User: How does this minibinder sit on its target, a DUF4390 domain-containing protein from Fibrobacter?

Target: MRDGLLGLILFISHWLSPETGTARIGVEFLKDETQSYQFLCKFDIAWNRQLEQLVDAGIPLGFNILCFSDKSDSLQFTRTLLFDMVNFTYNFLDSNATSVNVSEKYKMVHLALRDFCKWKFSVSKDANLCRVEVTILPGMAKELNRVVDMSRVWGQQKIFYQFAPKEKLKVDSQRRSAKK

Starting binder: MKEIEKLIEAVSENAKDSKNALKVALMRFKIARKAHELGFSPEKTKEVLDELTKILIESGGNFDEDKIFDYVESQ

Folding the sequences together gives this model.
Amino acid sequence: MRDGLLGLILFISHWLSPETGTARIGVEFLKDETQSYQFLCKFDIAWNRQLEQLVDAGIPLGFNILCFSDKSDSLQFTRTLLFDMVNFTYNFLDSNATSVNVSEKYKMVHLALRDFCKWKFSVSKDANLCRVEVTILPGMAKELNRVVDMSRVWGQQKIFYQFAPKEKLKVDSQRRSAKK
Amino acid sequence: MKEIEKLIEAVSENAKDSKNALKVALMRFKIARKAHELGFSPEKTKEVLDELTKILIESGGNFDEDKIFDYVESQ
């Protein structure tokens, strides 16, 4: 998301974006590999004040991320945003059945969100259709052992985006050439 | 306080204990922020949070924020 209003004034026409938005997923072609196309998935999380307050309160914000194609391509992991009250830093974890990967630490939530809201997905070059799904998970107020229904604050439960890799590659390549 | 009460209502299932738990969690953040602003070390911040969290839980979410901040500032 833009809104990097970090003391720099560029244009004023769009900086008054809607206060409420619907979360969305987008995809950008990233790299042509030997047997696959690599895409960058971007998650417009529709961040709001209430989510910020819950995360700041130490409640984990988790999403299940599932990317797959009409062939055998599949990627699944849970991504969880955390706030460390003791060190006053944010980070996030990626986990699946076999591993946990920990992000760097961030001093501000919006810095964490820039990395939190993107991931890579590689698909076979013969894939005709891909789907990216994001599902919000329940949170927990751990010191109090209470479950928090984060979907009530996010306003959604599951979102998805479907795309044809070959068509996406074509459009993105034309866009890059025209930009020159 | 209205903003916090709206958040509690938005995510609570009307269970009294769940609403009190969220009030405690939200107050813990305010304590951590105050400790950070005062330059507390991580160790000192943890000590203050652990002590005040016991008091917050025992109060059942019924606590005086100004008195809590006075305690933090005295540390």
């Amino acid at each position: 998301m833009r809104d990097g209003l970090l003391g720099l004034i560029l244009f004023i026409s769009h900086w008054l974006s809607p206060e409420t938005g619907t979360a969305r997923i987008g995809v950008e072609f990233l790299k042509d590999e030997t047997q696959s196309y690599q895409f960058l998935c971007k998650f417009d999380i529709a961040w709001n004040r209430q989510l910020e307050q819950l995360v700041d309160a130490g409640i984990p914000l988790g999403f299940n991320i599932l990317c797959f194609s009409d062939k055998s391509d599949s990627l699944q992991f849970t991504r969880t945003l955390l706030f460390d009250m003791v060190n006053f830093t944010y980070n996030f974890l990626d986990s699946n059945a076999t591993s946990v990967n920990v992000s760097e630490k961030y001093k501000m939530v919006h810095l964490a969100l820039r990395d939190f809201c993107k991931w890579k997905f590689s698909v076979s070059k013969d894939a005709n259709l891909c789907r990216v799904e994001v599902t919000i998970l329940p949170g927990m107020a751990k010191e109090l052992n209470r479950v928090v229904d984060m979907s009530r604050v996010w306003g959604q439960q599951k979102i998805f985006y479907q795309f044809a890799p070959k068509e996406k590659l074509k459009v993105d390549s034309q866009r890059r050439s025209a930009k020159k | 306080m209205k903003e916090i009460e709206k958040l509690i209502e938005a995510v609570s299932e009307n269970a009294k204990d769940s609403k009190n738990a969220l009030k405690v969690a939200l107050m813990r953040f305010k304590i951590a922020r105050k400790a950070h602003e005062l330059g507390f070390s991580p160790e000192k911040t943890k000590e203050v949070l652990d002590e005040l969290t016991k008091i917050l839980i025992e109060s059942g979410g019924n606590f005086d924020e100004d008195k809590i901040f006075d305690y933090v500032e005295s540390q």

Advisor: Binder helix 1 lies against target Gln50, Gln53 and Arg152. Helix 2 runs from target Arg146 to Phe88, and helix 3 meets target Met85, Val86 and Leu144. All structures and outcomes here are computed predictions, plausible but untested by experiment.

User: What about leucine in place of Pro42, which grazes target Val86 and Asn87 from helix 3?

Advisor: That variant is far inferior by the score. Leucine rests more fully on both residues, so the contacts do not explain the loss.

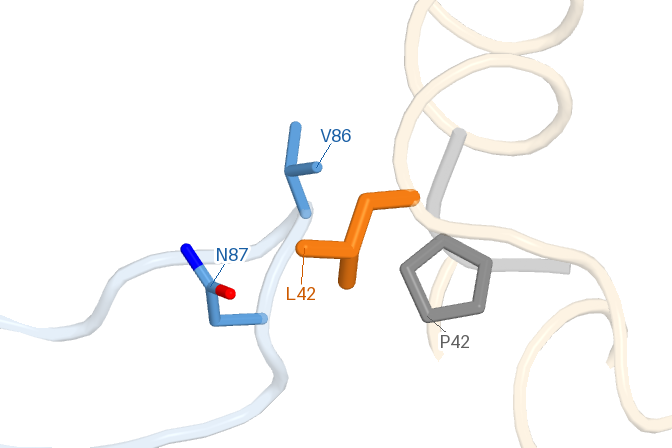
Leucine (orange) in place of binder Pro42 (gray), with target Val86 and Asn87 (blue). Throughout, dashed lines are the polar contacts of just the one model drawn; the description keeps to bonds found in a majority of the models.

User: And isoleucine in place of Glu9, glycine in place of Asp17 and tyrosine in place of Arg33? Respectively, the originals brush target Arg152, form a salt bridge with Arg146 and lean on Phe88.

Advisor: The score is about level. Isoleucine settles against target Arg152 and tyrosine keeps Phe88, but the salt bridge and backbone hydrogen bonds to Arg152 disappear. Gains and losses may cancel.

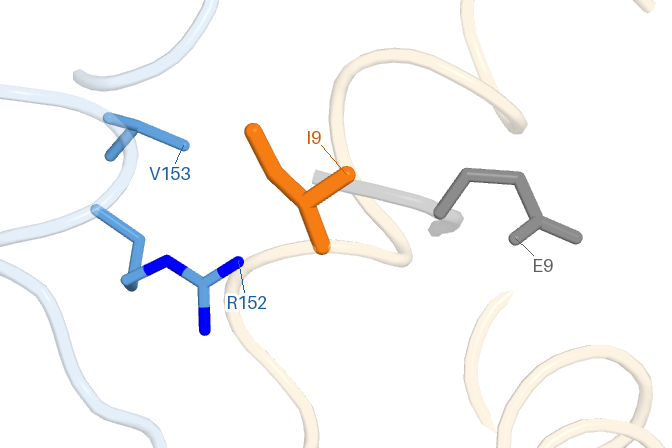
Isoleucine in place of binder Glu9, with target Arg152 and Val153.

User: Helix 2's Leu22 skims target Leu54, Ile59 and Val148. What does tyrosine in its place do?

Advisor: By the score, it is far inferior. The ring meets target Leu54, but the binder shifts, and helix 1 loses contacts with target Arg49, Gln50 and Gln53. Tyrosine probably needs too much room.

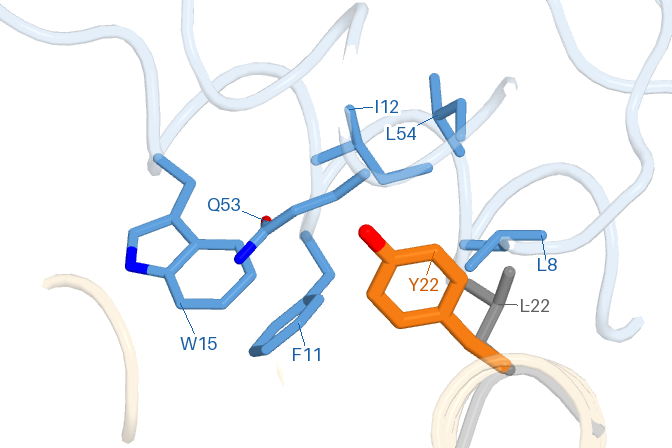
Tyrosine in place of binder Leu22, old binder overlaid on the new pose, with target residues including Trp15, Gln53 and Leu54.

User: Glutamine in place of Lys6, a helix 1 residue without steady target contact?

Advisor: The score hardly moves. Glutamine only grazes target Gln50, probably too lightly to matter.

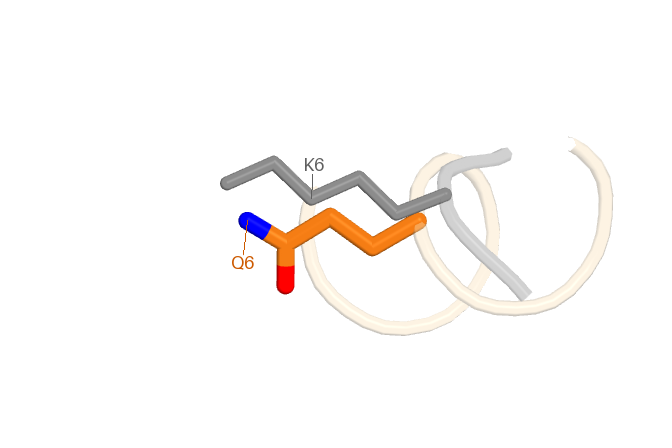
Glutamine in place of binder Lys6, with no target residue near enough to draw.

User: How about glycine in place of Glu13, a loop residue just within reach of target Arg152?

Advisor: This variant is superior by the score and becomes the parent sequence, the base for further changes. Glycine has no lasting contact, and binder Ser12 loses its hydrogen bond to target Arg152. A more flexible loop might help, but the contacts offer no explanation.

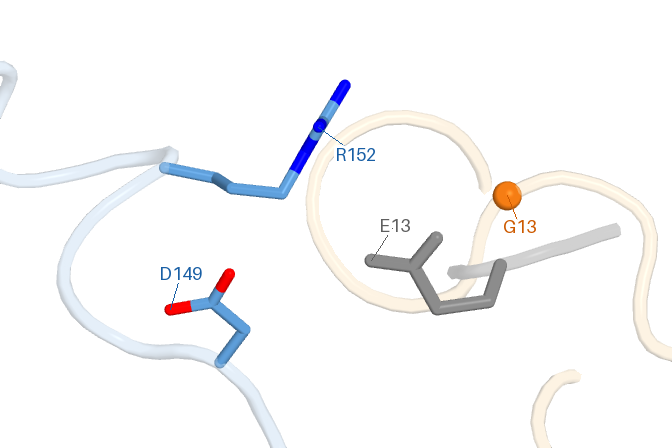
Glycine in place of binder Glu13, with target Asp149 and Arg152.

User: Take tyrosine in place of Ala21, asparagine in place of His36 and arginine in place of Thr45. The alanine sits against target Leu144 and Arg146, the histidine against Phe88, the threonine against Val86.

Advisor: Together they are far inferior by the score. Those partners remain, with arginine hydrogen-bonding to the target's Val86 backbone. However, binder Asp17 loses its salt bridge, and binder Phe29 and Arg33 leave target Phe88. Crowding is plausible, though no single change can be blamed.

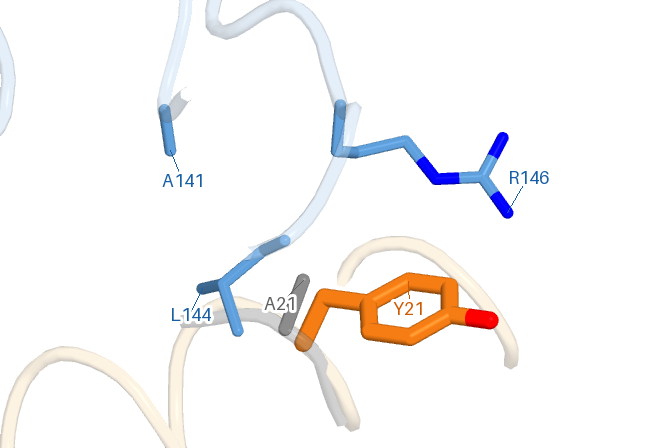
Tyrosine in place of binder Ala21, with target Ala141, Leu144 and Arg146.

User: In this parent sequence, Pro42 still skims target Val86 and Asn87. How does leucine in its place fare?

Advisor: It roughly ties by the score. Leucine lies against both, and binder Val24 gains target Glu143. The earlier penalty therefore seems not to be inherent to leucine here.

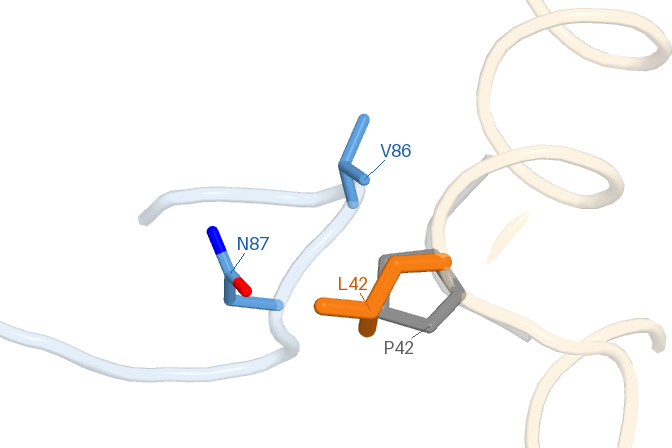
Leucine in place of binder Pro42, old binder overlaid on the new pose, with target Val86 and Asn87.

User: On helix 2, Leu26 now touches target Ala57, and Arg33 touches target Phe88. What of phenylalanine in place of Leu26 with lysine in place of Arg33?

Advisor: The pair is superior by the score, and both changes join the parent sequence. Phenylalanine spans target Gln53, Leu54 and Ala57, while lysine keeps Phe88. Binder Ile4 and Ala25 also reach that target helix. The broad ring may cover it better, although its effect cannot be separated from lysine's.

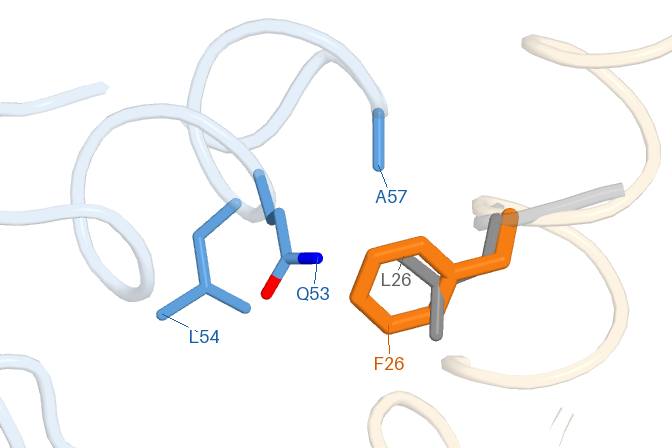
Phenylalanine in place of binder Leu26, with target Gln53, Leu54 and Ala57.

User: Consider tyrosine in place of Ala32, with methionine in place of both His36 and Thr45. The alanine contacts target Met85 and Phe88, the histidine Phe88, the threonine Val86.

Advisor: The result is far inferior by the score. Tyrosine keeps alanine's partners, but neither methionine holds a contact, and binder Phe29 loses target Phe83. Added bulk may pry this patch apart.

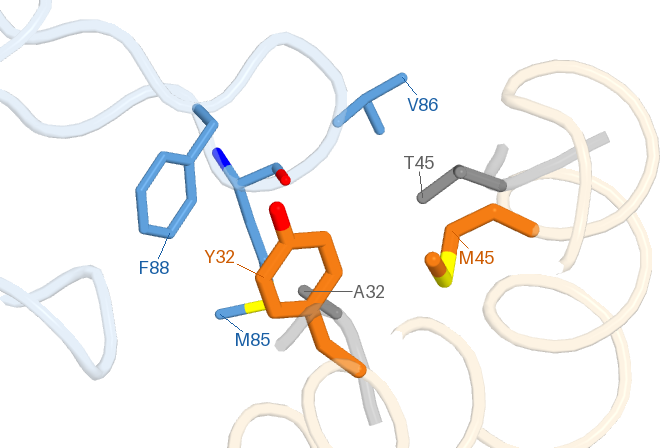
Tyrosine in place of binder Ala32 and methionine in place of Thr45, with target Met85, Val86 and Phe88.

User: What about phenylalanine in place of Ala21, asparagine in place of His36 and valine in place of Leu49? The alanine meets target Leu144 and Arg146, the histidine Phe88, the leucine Met85.

Advisor: By the score, this variant is far inferior. Phenylalanine adds target Ile59, Ala141 and Val148, and asparagine keeps Phe88, but the shorter valine scarcely reaches Met85 and helix 1's contacts rearrange. Both variants with a ring at binder position 21 also carry Asn36, so the cause stays uncertain.

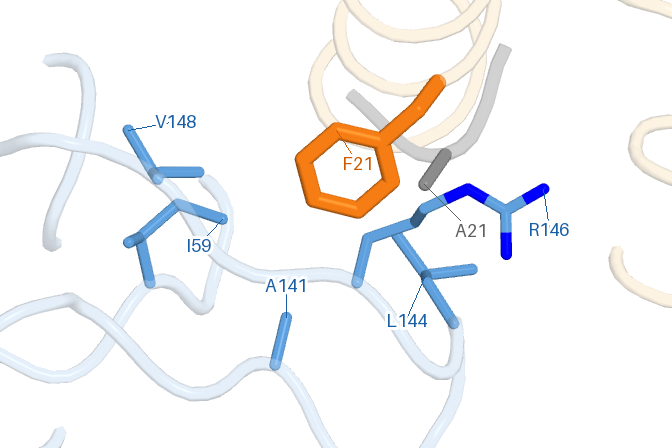
Phenylalanine in place of binder Ala21, with target Ile59, Ala141, Leu144, Arg146 and Val148.

User: And tyrosine in place of Ala10, aspartate in place of Ala15 and leucine in place of Ser18? Ala10's backbone hydrogen-bonds to target Arg152, Ala15 has no steady partner in its loop, and Ser18 grazes target Arg146 and Val147.

Advisor: This combination is superior by the score and becomes the parent sequence. Tyrosine lies against target Ile12, Leu16, Arg152 and Val153 and hydrogen-bonds to Arg152's backbone. Aspartate stays free, and leucine makes only glancing contact. Covering that largely hydrophobic patch could help, but the changes share the credit.

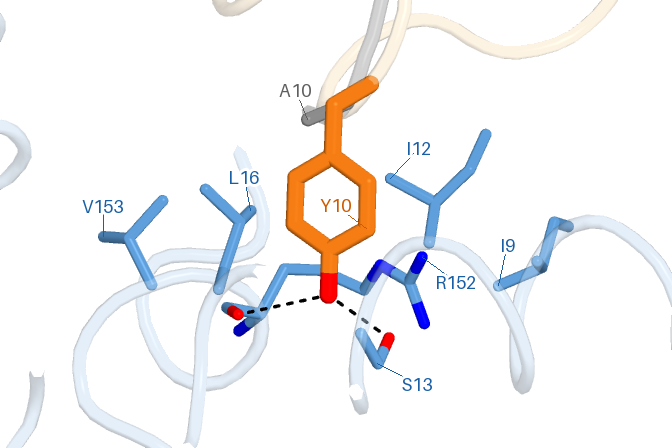
Tyrosine in place of binder Ala10, old binder overlaid on the new pose, with target Ile12, Leu16, Arg152 and Val153.

User: Given those contacts, what about phenylalanine in place of Tyr10, plus aspartate in place of Pro42 at the fringe of target Val86 and Asn87?

Advisor: Little changes in the score. Phenylalanine keeps target Arg152 and Val153 but loses Ile12 and Leu16, while aspartate closes on Val86 and Asn87. Tyrosine's extra reach may be dispensable, or aspartate may compensate.

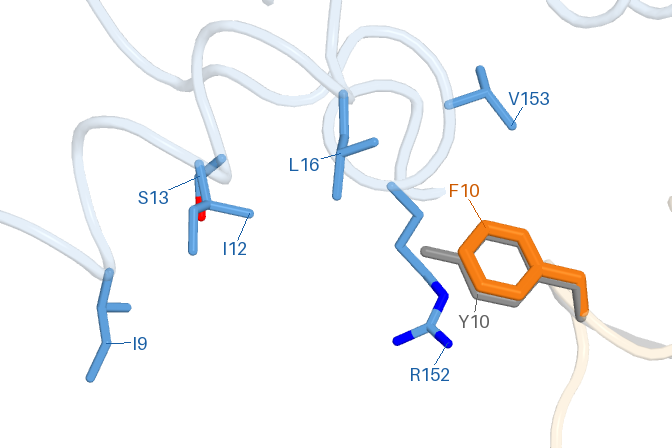
Phenylalanine in place of binder Tyr10, with target Ile12, Leu16, Arg152 and Val153.

User: Helix 2's Phe29 rests on target Asp56, Phe83 and Phe88. Isoleucine in its place?

Advisor: The two are comparable by the score. Isoleucine keeps target Asp56 and trades the aromatic partners for Ala57 and Met85, suggesting that another hydrophobic shape can serve.

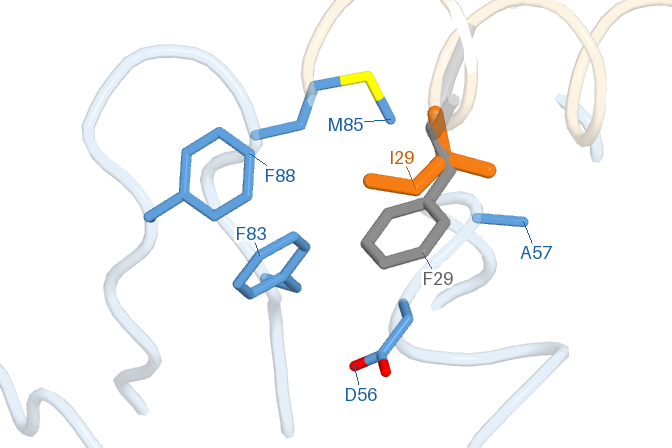
Isoleucine in place of binder Phe29, with target Asp56, Ala57, Phe83, Met85 and Phe88.

User: What about tyrosine in place of that same Phe29, with glutamate in place of Leu18, which brushes target Arg146, Val147 and Val148?

Advisor: That pairing is inferior by the score. Tyrosine keeps the ring's partners, but binder Ala25, Leu49 and Ile57 each lose a contact. Glutamate lies near target Asp149, so charge repulsion is possible, as is a cost for burying tyrosine's hydroxyl.

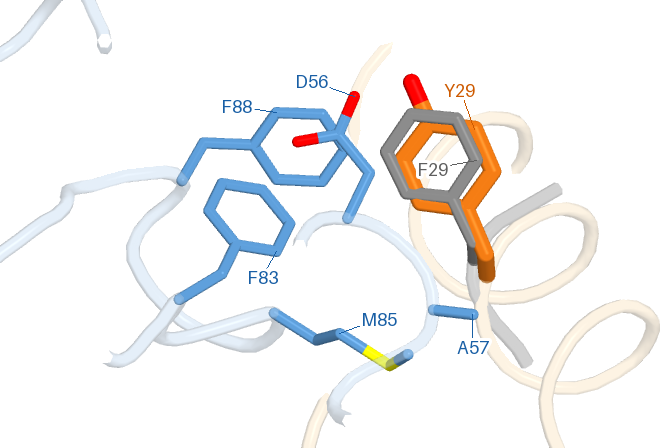
Tyrosine in place of binder Phe29, with target Asp56, Phe83 and Phe88.

User: And glutamate in place of Tyr10, which covers target Ile12, Leu16, Arg152 and Val153, with leucine in place of Pro42, beside target Val86 and Asn87?

Advisor: The score stays about even. Glutamate gives up the ring's packing but hydrogen-bonds to target Gln50 and has a backbone hydrogen bond with Arg152, while leucine settles on Val86 and Asn87. The new contacts may offset the lost ones.

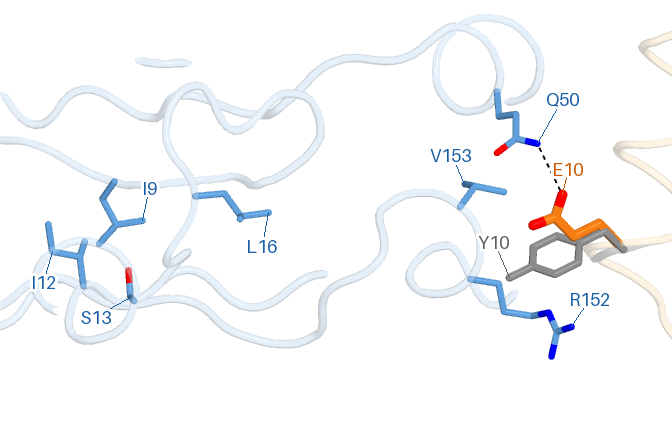
Glutamate in place of binder Tyr10, with target Ile12, Leu16, Gln50, Arg152 and Val153.

User: Which design is best overall, and what does this target want?

Advisor: The best carries Tyr10, Gly13, Asp15, Leu18, Phe26 and Lys33. It is far superior to the start by the score, with a confidently predicted interface.

Final binder: MKEIEKLIEYVSGNDKDLKNALKVAFMRFKIAKKAHELGFSPEKTKEVLDELTKILIESGGNFDEDKIFDYVESQ

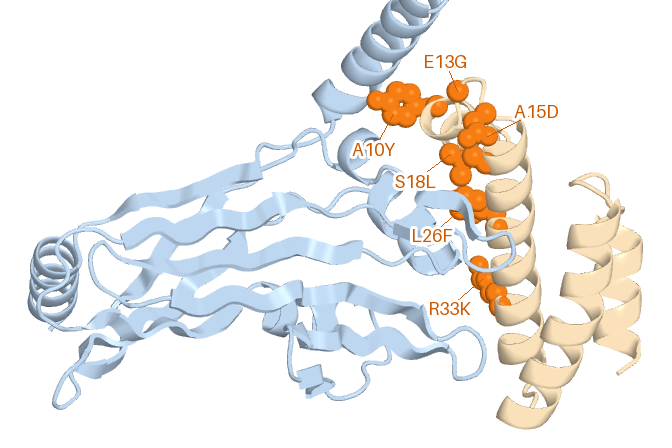
The final complex, with the target pale blue, the binder pale orange and side chains that differ from the start as orange spheres.

The predictions favor a largely hydrophobic helix 2 face: Phe26 over target Gln53, Leu54 and Ala57, phenylalanine or isoleucine at 29, and Ala32, Lys33 and His36 around target Phe88. Binder Asp17 and Arg28 supply opposite charges for target Arg146 and Glu143.

On helix 1, Glu3 pairs with target Arg49 and Leu7 lies on target Leu54. Position 10 hydrogen-bonds with target Arg152 and, alongside other changes, accepts tyrosine, phenylalanine or glutamate, while the following loop favors glycine at 13. Helix 3 sets Thr45 on target Val86 and the nonpolar Leu49 and Ile57 on target Met85 and Leu144.

The predictions disfavor tyrosine at binder position 22. Less certainly, because the changes come in groups, they argue against rings at 21 or 32, replacing His36 or Thr45, shortening Leu49, and combining Glu18 with Tyr29.